Side-chain changes in a nanobody against A-type ATP synthase subunit F

A glycine in a strand of the target, A-type ATP synthase subunit F, offers its backbone for hydrogen bonding with the nanobody's CDR3 loop. Helices on either side supply a mix of nonpolar and polar side chains. All structures and outcomes here are computed predictions, not measurements.

Target sequence: MEIAIVGTPEFTLGFQLAGIMRLHNPESIEETGNVLRTMLEEDEVGIIVIDAAELTRLPDKLRQRLSDSISPTVLGIGTEEDNTLRESIKSALGVDLWK

Starting nanobody: EVQLVESGGGLVQPGGSLRLSCAASGRTFPFKTMAWYRQAPGKGRELVAGIDIGGITNYADSVKGRFTISRDNAKNTLYLQMNSLRPEDTAVYYCAATRLLLIGLNSGFRGLFFYWGQGTLVTVSS

Residues are numbered sequentially along each chain, not by an antibody scheme, making that glycine target G76. Each step changes the binder and is compared with the parent sequence, the best design so far.

Step 1. I103→S/G111→Y alters CDR3. I103 lies against target L75, I77 and S88 and pairs its backbone with G76 and G78, while the G111 backbone hydrogen-bonds to target R63. Once both changes are introduced, the predicted interaction weakens sharply, and they are dropped. S103 keeps the pairing and bonds to S88 but gives up the packing, and Y111 only grazes R63. Lost hydrophobic contact is a plausible cause, though either change could be responsible.

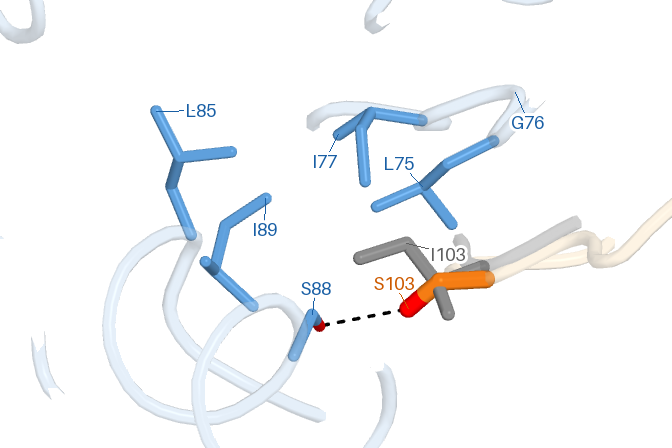
Binder I103→S near target L75, I77 and S88, with the old side chain gray, the new one orange and target residues blue. In every panel, a dashed line is a polar contact in that particular model; the text goes by what most predictions agree on, which may be fewer bonds.

Step 2. N106→D puts a negative charge at a CDR3 position with no lasting target contact. The change appears to have essentially no effect on predicted binding, so the parent sequence stays. D106 just brushes target T79, probably leaving its charge comfortably in water.

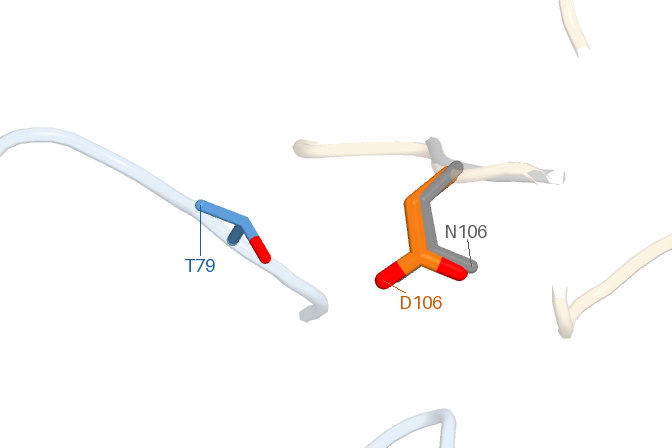
Binder N106→D beside target T79.

Step 3. F109→I replaces a CDR3 ring that rests on target A52, A53, T56 and G78. In simulations of the complex, the variant is predicted to bind about as favorably as the parent sequence and is not adopted. I109 retains A52 and T56, while binder L100, L101 and F114 each shed some packing. The ring's wider reach seems dispensable.

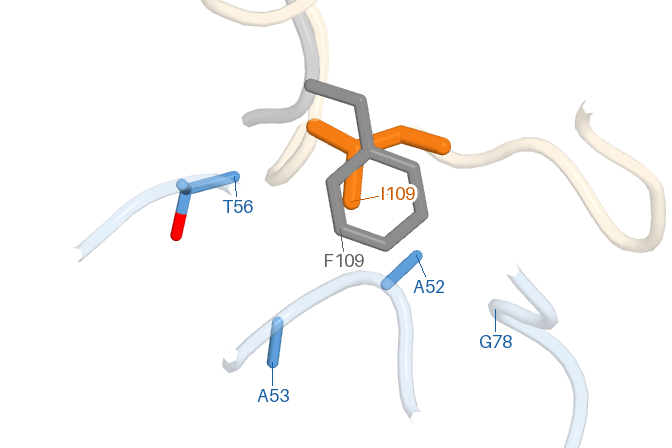
Binder F109→I with target A52, A53, T56 and G78.

Step 4. G104→A adds a methyl group where CDR3 skims target G78 and T79. Binding-wise, the variant is predicted to be impaired, and glycine stays. A104 settles against G78, but binder F109 loses target T56 and binder F114 loses target Q64. The loop may need glycine's small size or flexibility here to seat its later residues.

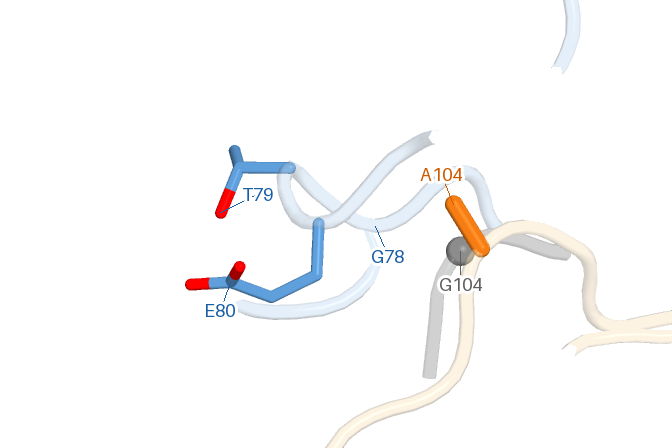
Binder G104→A near target G78, T79 and E80.

Step 5. L101→I/F109→L reshapes two hydrophobic CDR3 residues. L101 touches target L75, A92 and L93 and pairs its backbone with G76; F109 covers target A52, A53, T56 and G78. Set against the parent sequence, the variant shows superior computed binding and becomes the new parent. I101 keeps all but L93, L109 holds only A52, and binder L112 now reaches A52 too. A better fit of the loop may explain the gain, but this step cannot divide the credit.

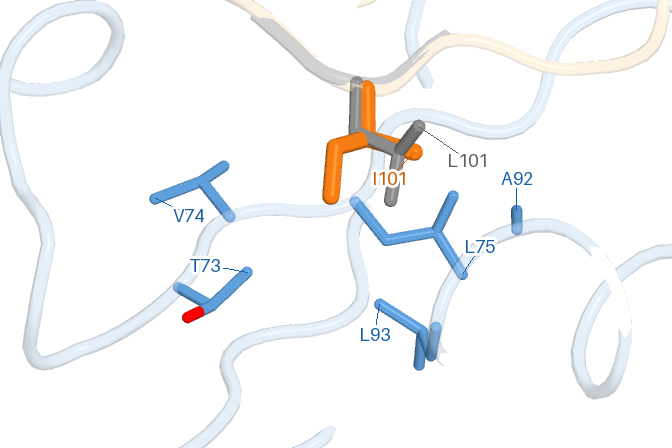
Binder L101→I among target L75, A92 and L93.

Step 6. G54→S adds a small polar side chain at a CDR2 position that has no stable contact with the target. The model's output is essentially unaltered binding, and the parent sequence is retained. S54 only brushes target S91, apparently too lightly to matter in this setting.

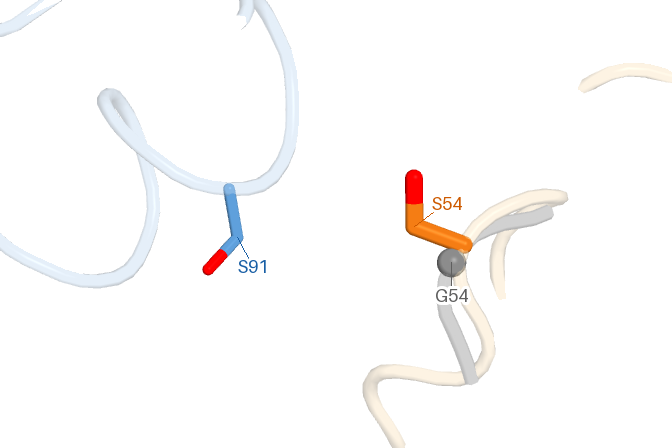
Binder G54→S beside target S91.

Step 7. R99→L/L109→V replaces the CDR3 arginine that forms a salt bridge with target D68 and shortens the leucine on target A52. Once the pair is introduced, the modelled interaction weakens greatly, and neither change is kept. L99 lies on target S67, and V109 still meets A52. Binder I101 trades target A92 for T73 and a backbone bond to V74, while binder I103 loses target I77. Without the salt bridge the loop may slip along the strand, although valine could contribute.

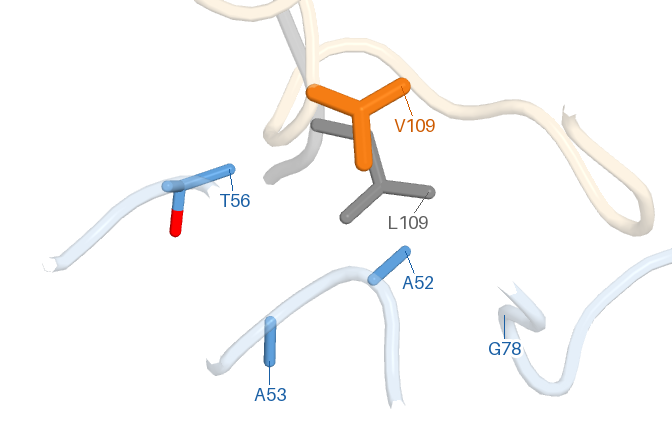
Binder L109→V with target A52, A53, T56 and G78.

Step 8. I103→F enlarges a residue that now nestles among target L75, I77, S88 and I89. The change appears to impair predicted binding and is discarded. F103 preserves the backbone pairing but exchanges I77 for target A92, which binder I101 loses; binder I56 gains S88. The ring seems to compete with its neighbor for space that isoleucine shares more easily.

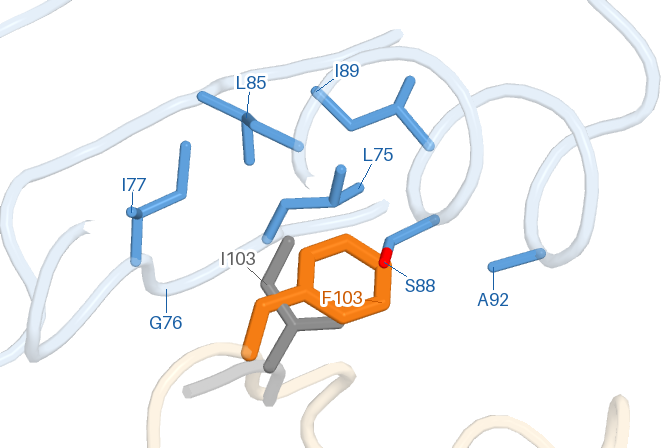
Binder I103→F among target L75, I77, S88, I89 and A92.

Step 9. L102→D puts a carboxylate in place of the CDR3 leucine lying over target G76. In simulations, this variant is predicted to bind far less favorably than the parent sequence, which stands. No reliable arrangement of the complex emerges, so new contacts cannot be described. Leucine can cover the bare surface over a glycine, whereas aspartate would probably pay heavily to shed its water there.

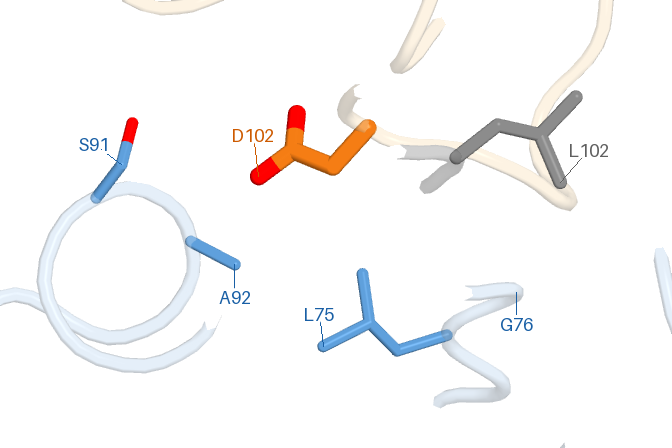
Binder L102→D near target L75, G76, S91 and A92.

Step 10. G111→P stiffens CDR3 at a glycine that now only grazes target R63. In terms of binding, the variant is predicted to be about unchanged, and it is not carried forward. P111 rests on target T56 while binder L112 loses target A52, so the gain and loss may cancel.

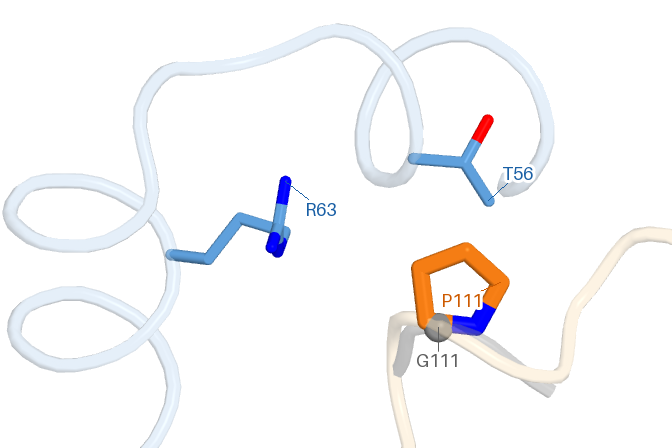
Binder G111→P with target T56 and R63.

Step 11. I56→G removes a CDR2 side chain that leans on target S91. Compared with the parent sequence, the variant has superior predicted binding and takes its place. The G56 backbone hydrogen-bonds to S91, binder D52 bonds to S91 and meets target A92, and binder I101 reaches target L93. Removing bulk probably lets CDR2 approach this helix closely enough for polar groups to pair.

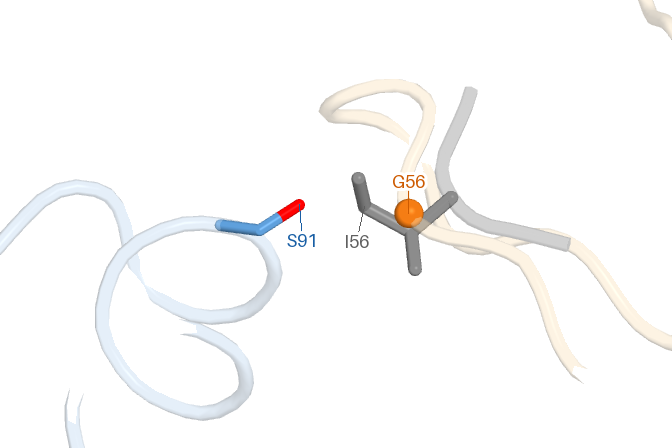
Binder I56→G beside target S91.

Step 12. P30→N swaps a CDR1 proline that makes no persistent target contact. The model predicts much the same binding, so proline remains. N30 finds no partner either, as might be expected away from the interface.

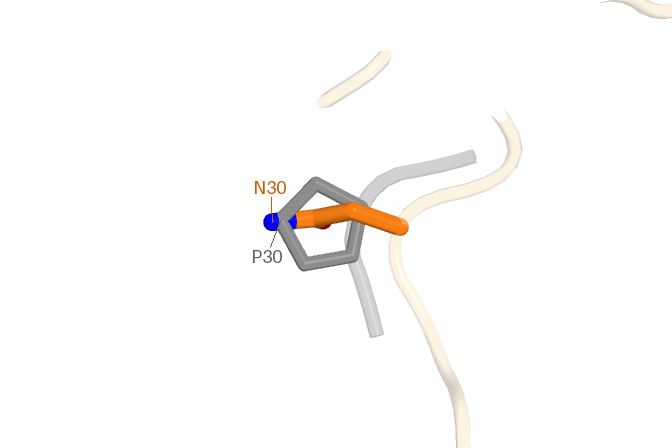
Binder P30→N, with no target residue close enough to draw.

Step 13. D52→L gives a nonpolar side chain to the CDR2 position that bonds to target S91 and touches A92. With this change in place, the computed interaction weakens, and aspartate is retained. L52 scarcely reaches A92, binder G56 loses its bond to S91, and binder I101 and I103 lose target A92 and I77, respectively. Leucine's side chain cannot accept a hydrogen bond from serine, and that bond likely steadies the surrounding contacts.

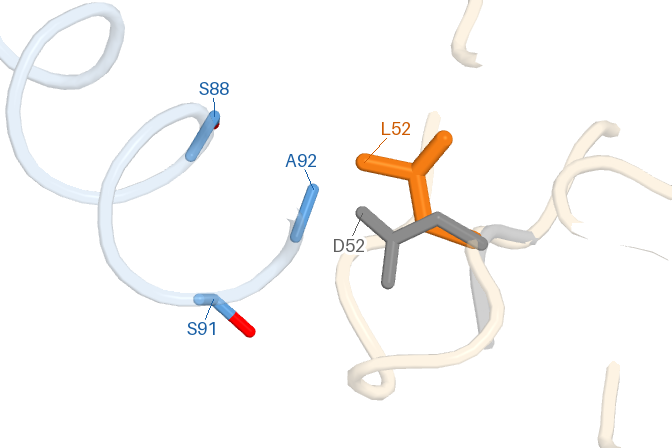
Binder D52→L near target S88, S91 and A92.

Step 14. F31→I/G54→S changes a CDR1 residue with no lasting contact and the CDR2 glycine that now skims target S91. Together they appear to impair modelled binding and are set aside. I31 stays out of contact. S54 bonds to the S91 backbone, but binder D52 and G56 lose their bonds to S91, and D52 leaves target A92. Serine may disturb the newly seated CDR2, though an indirect effect of I31 is possible.

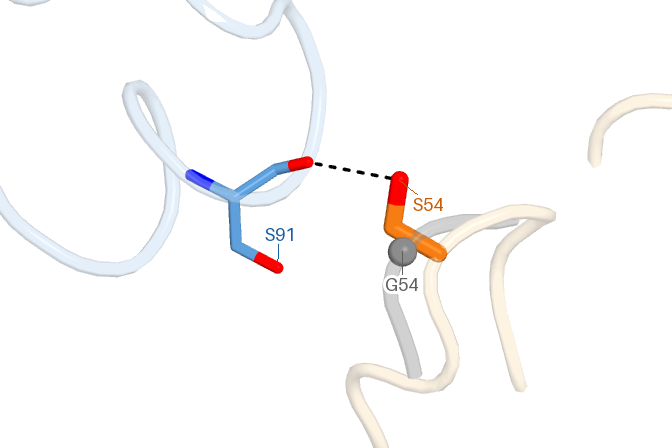
Binder G54→S next to target S91.

Step 15. P30→N/G54→S combines changes at the noncontacting CDR1 proline and the glycine beside target S91. In the modelled complex, the variant is predicted to bind less favorably than the parent sequence and is dropped. N30 remains unengaged, S54 grazes target S91 and A92, and the same D52 and G56 contacts disappear from the binder. Since P30→N alone is neutral, serine is the likelier cause. Its harmlessness in step 6 suggests that tolerance at position 54 depends on how closely CDR2 sits.

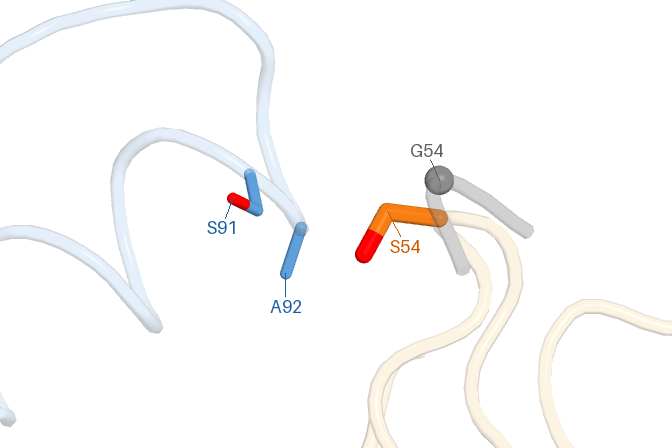
Binder G54→S with target S91 and A92.

Step 16. P30→N/R110→A alters CDR1 and removes a CDR3 charge, at positions that both lack stable target contacts. Predicted binding is essentially unchanged, and the parent sequence carries on. Neither new residue engages the target, which suggests that even within CDR3 a side chain can contribute little.

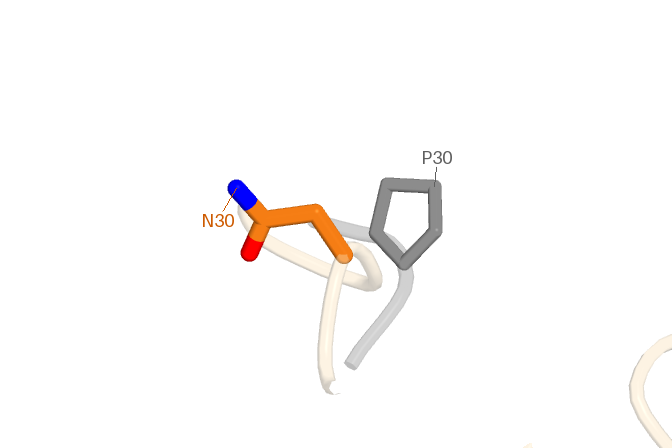
Binder P30→N, with no target residue near enough to show.

Step 17. G54→N/I101→H puts polar side chains at the glycine skimming target S91 and the isoleucine against target L75, A92 and L93. Weighed against the parent sequence, the variant has inferior computed binding and is not kept. H101 retains its backbone bond but loses L93, and N54 only brushes S91 and A92. Binder D52 and G56 again let go, although binder K64 gains a salt bridge with target D82. Crowding in CDR2, poorer hydrophobic fit at 101, or both could be responsible.

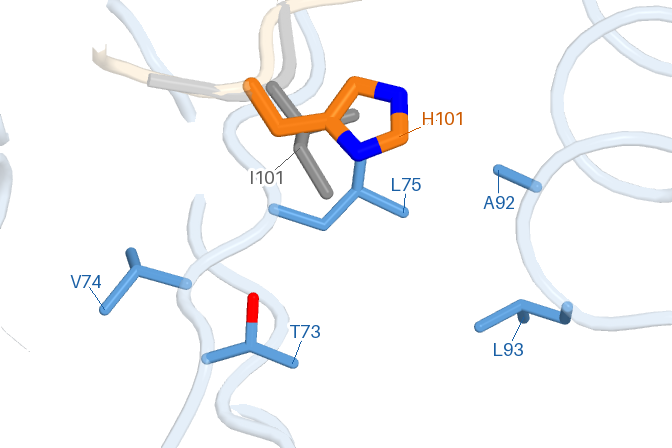
Binder I101→H among target L75, A92 and L93.

Step 18. L102→T/G111→D changes the leucine covering target G76 and the glycine grazing target R63. The model's output is severely impaired binding, and both changes are rejected. T102 hardly reaches target A52 and G76, and D111 forms no salt bridge with R63. In light of step 9, losing leucine's nonpolar cover is the likely problem, although the changes are not separated here.

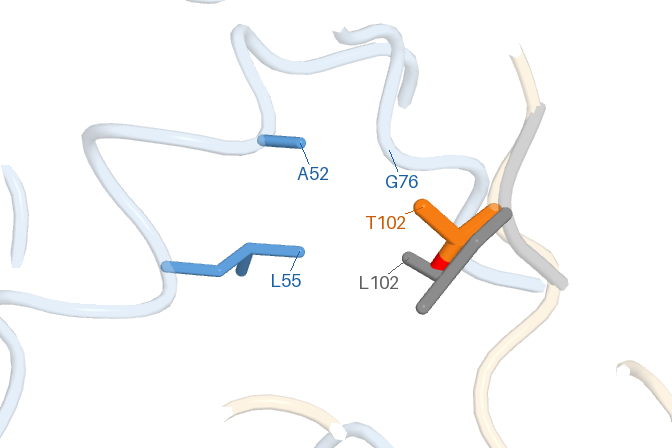
Binder L102→T near target A52, L55 and G76.

Step 19. L109→F restores the original ring where leucine touches target A52. Once it is reintroduced, the predicted interaction weakens, so leucine stays. F109 regains target A53, T56 and G78, and the backbones of binder G111 and G54 bond to target R63 and S91, respectively. Yet binder D52 and G56 lose their hold around S91. The ring may shift the whole nanobody, gaining local contacts at the expense of distant ones.

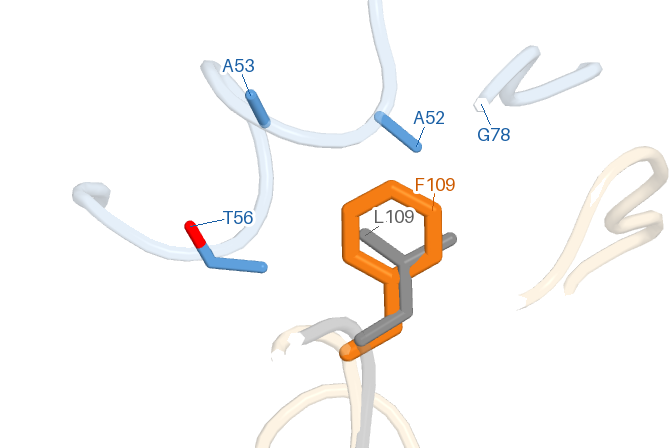
Binder L109→F with target A52, A53, T56 and G78.

The best design is the parent sequence established in step 11. It carries I56→G/L101→I/F109→L, has a confidently modelled interface, and is predicted to bind far better than the starting nanobody.

Final sequence: EVQLVESGGGLVQPGGSLRLSCAASGRTFPFKTMAWYRQAPGKGRELVAGIDIGGGTNYADSVKGRFTISRDNAKNTLYLQMNSLRPEDTAVYYCAATRLILIGLNSGLRGLFFYWGQGTLVTVSS

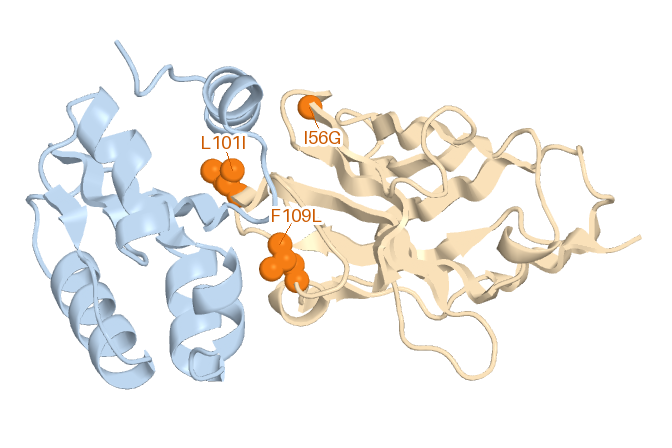
The whole final complex, with the target pale blue, the binder pale orange and side chains that differ from the start as orange spheres.

Against this target, the predictions favor a hydrophobic CDR3 segment whose backbone pairs with target G76, G78 and T79. Binder I101 and I103 fit between that strand and the helix bearing target S88 to L93, binder L102 covers target G76, and position 104 does better as glycine than as alanine. Variants with polar residues at 101 to 103 all fare worse, though only L102→D is tested alone, and a ring at 103 is also disfavored.

Around this core, the favored design keeps binder R99 paired with target D68, and binder L100, L112 and F114 against the helical surface that includes target L55, T56, R63 and S67. Leucine is preferred to phenylalanine at binder position 109 in the final background. Binder positions 30, 106 and 110 tolerate the changes tried without benefit, as 111 does proline.

In CDR2, the predictions favor a hydrogen-bonding aspartate at 52 and glycines at 54 and 56, which seem to allow a close approach to target S91. They argue against adding bulk there, and against new contacts elsewhere that come at the cost of this arrangement.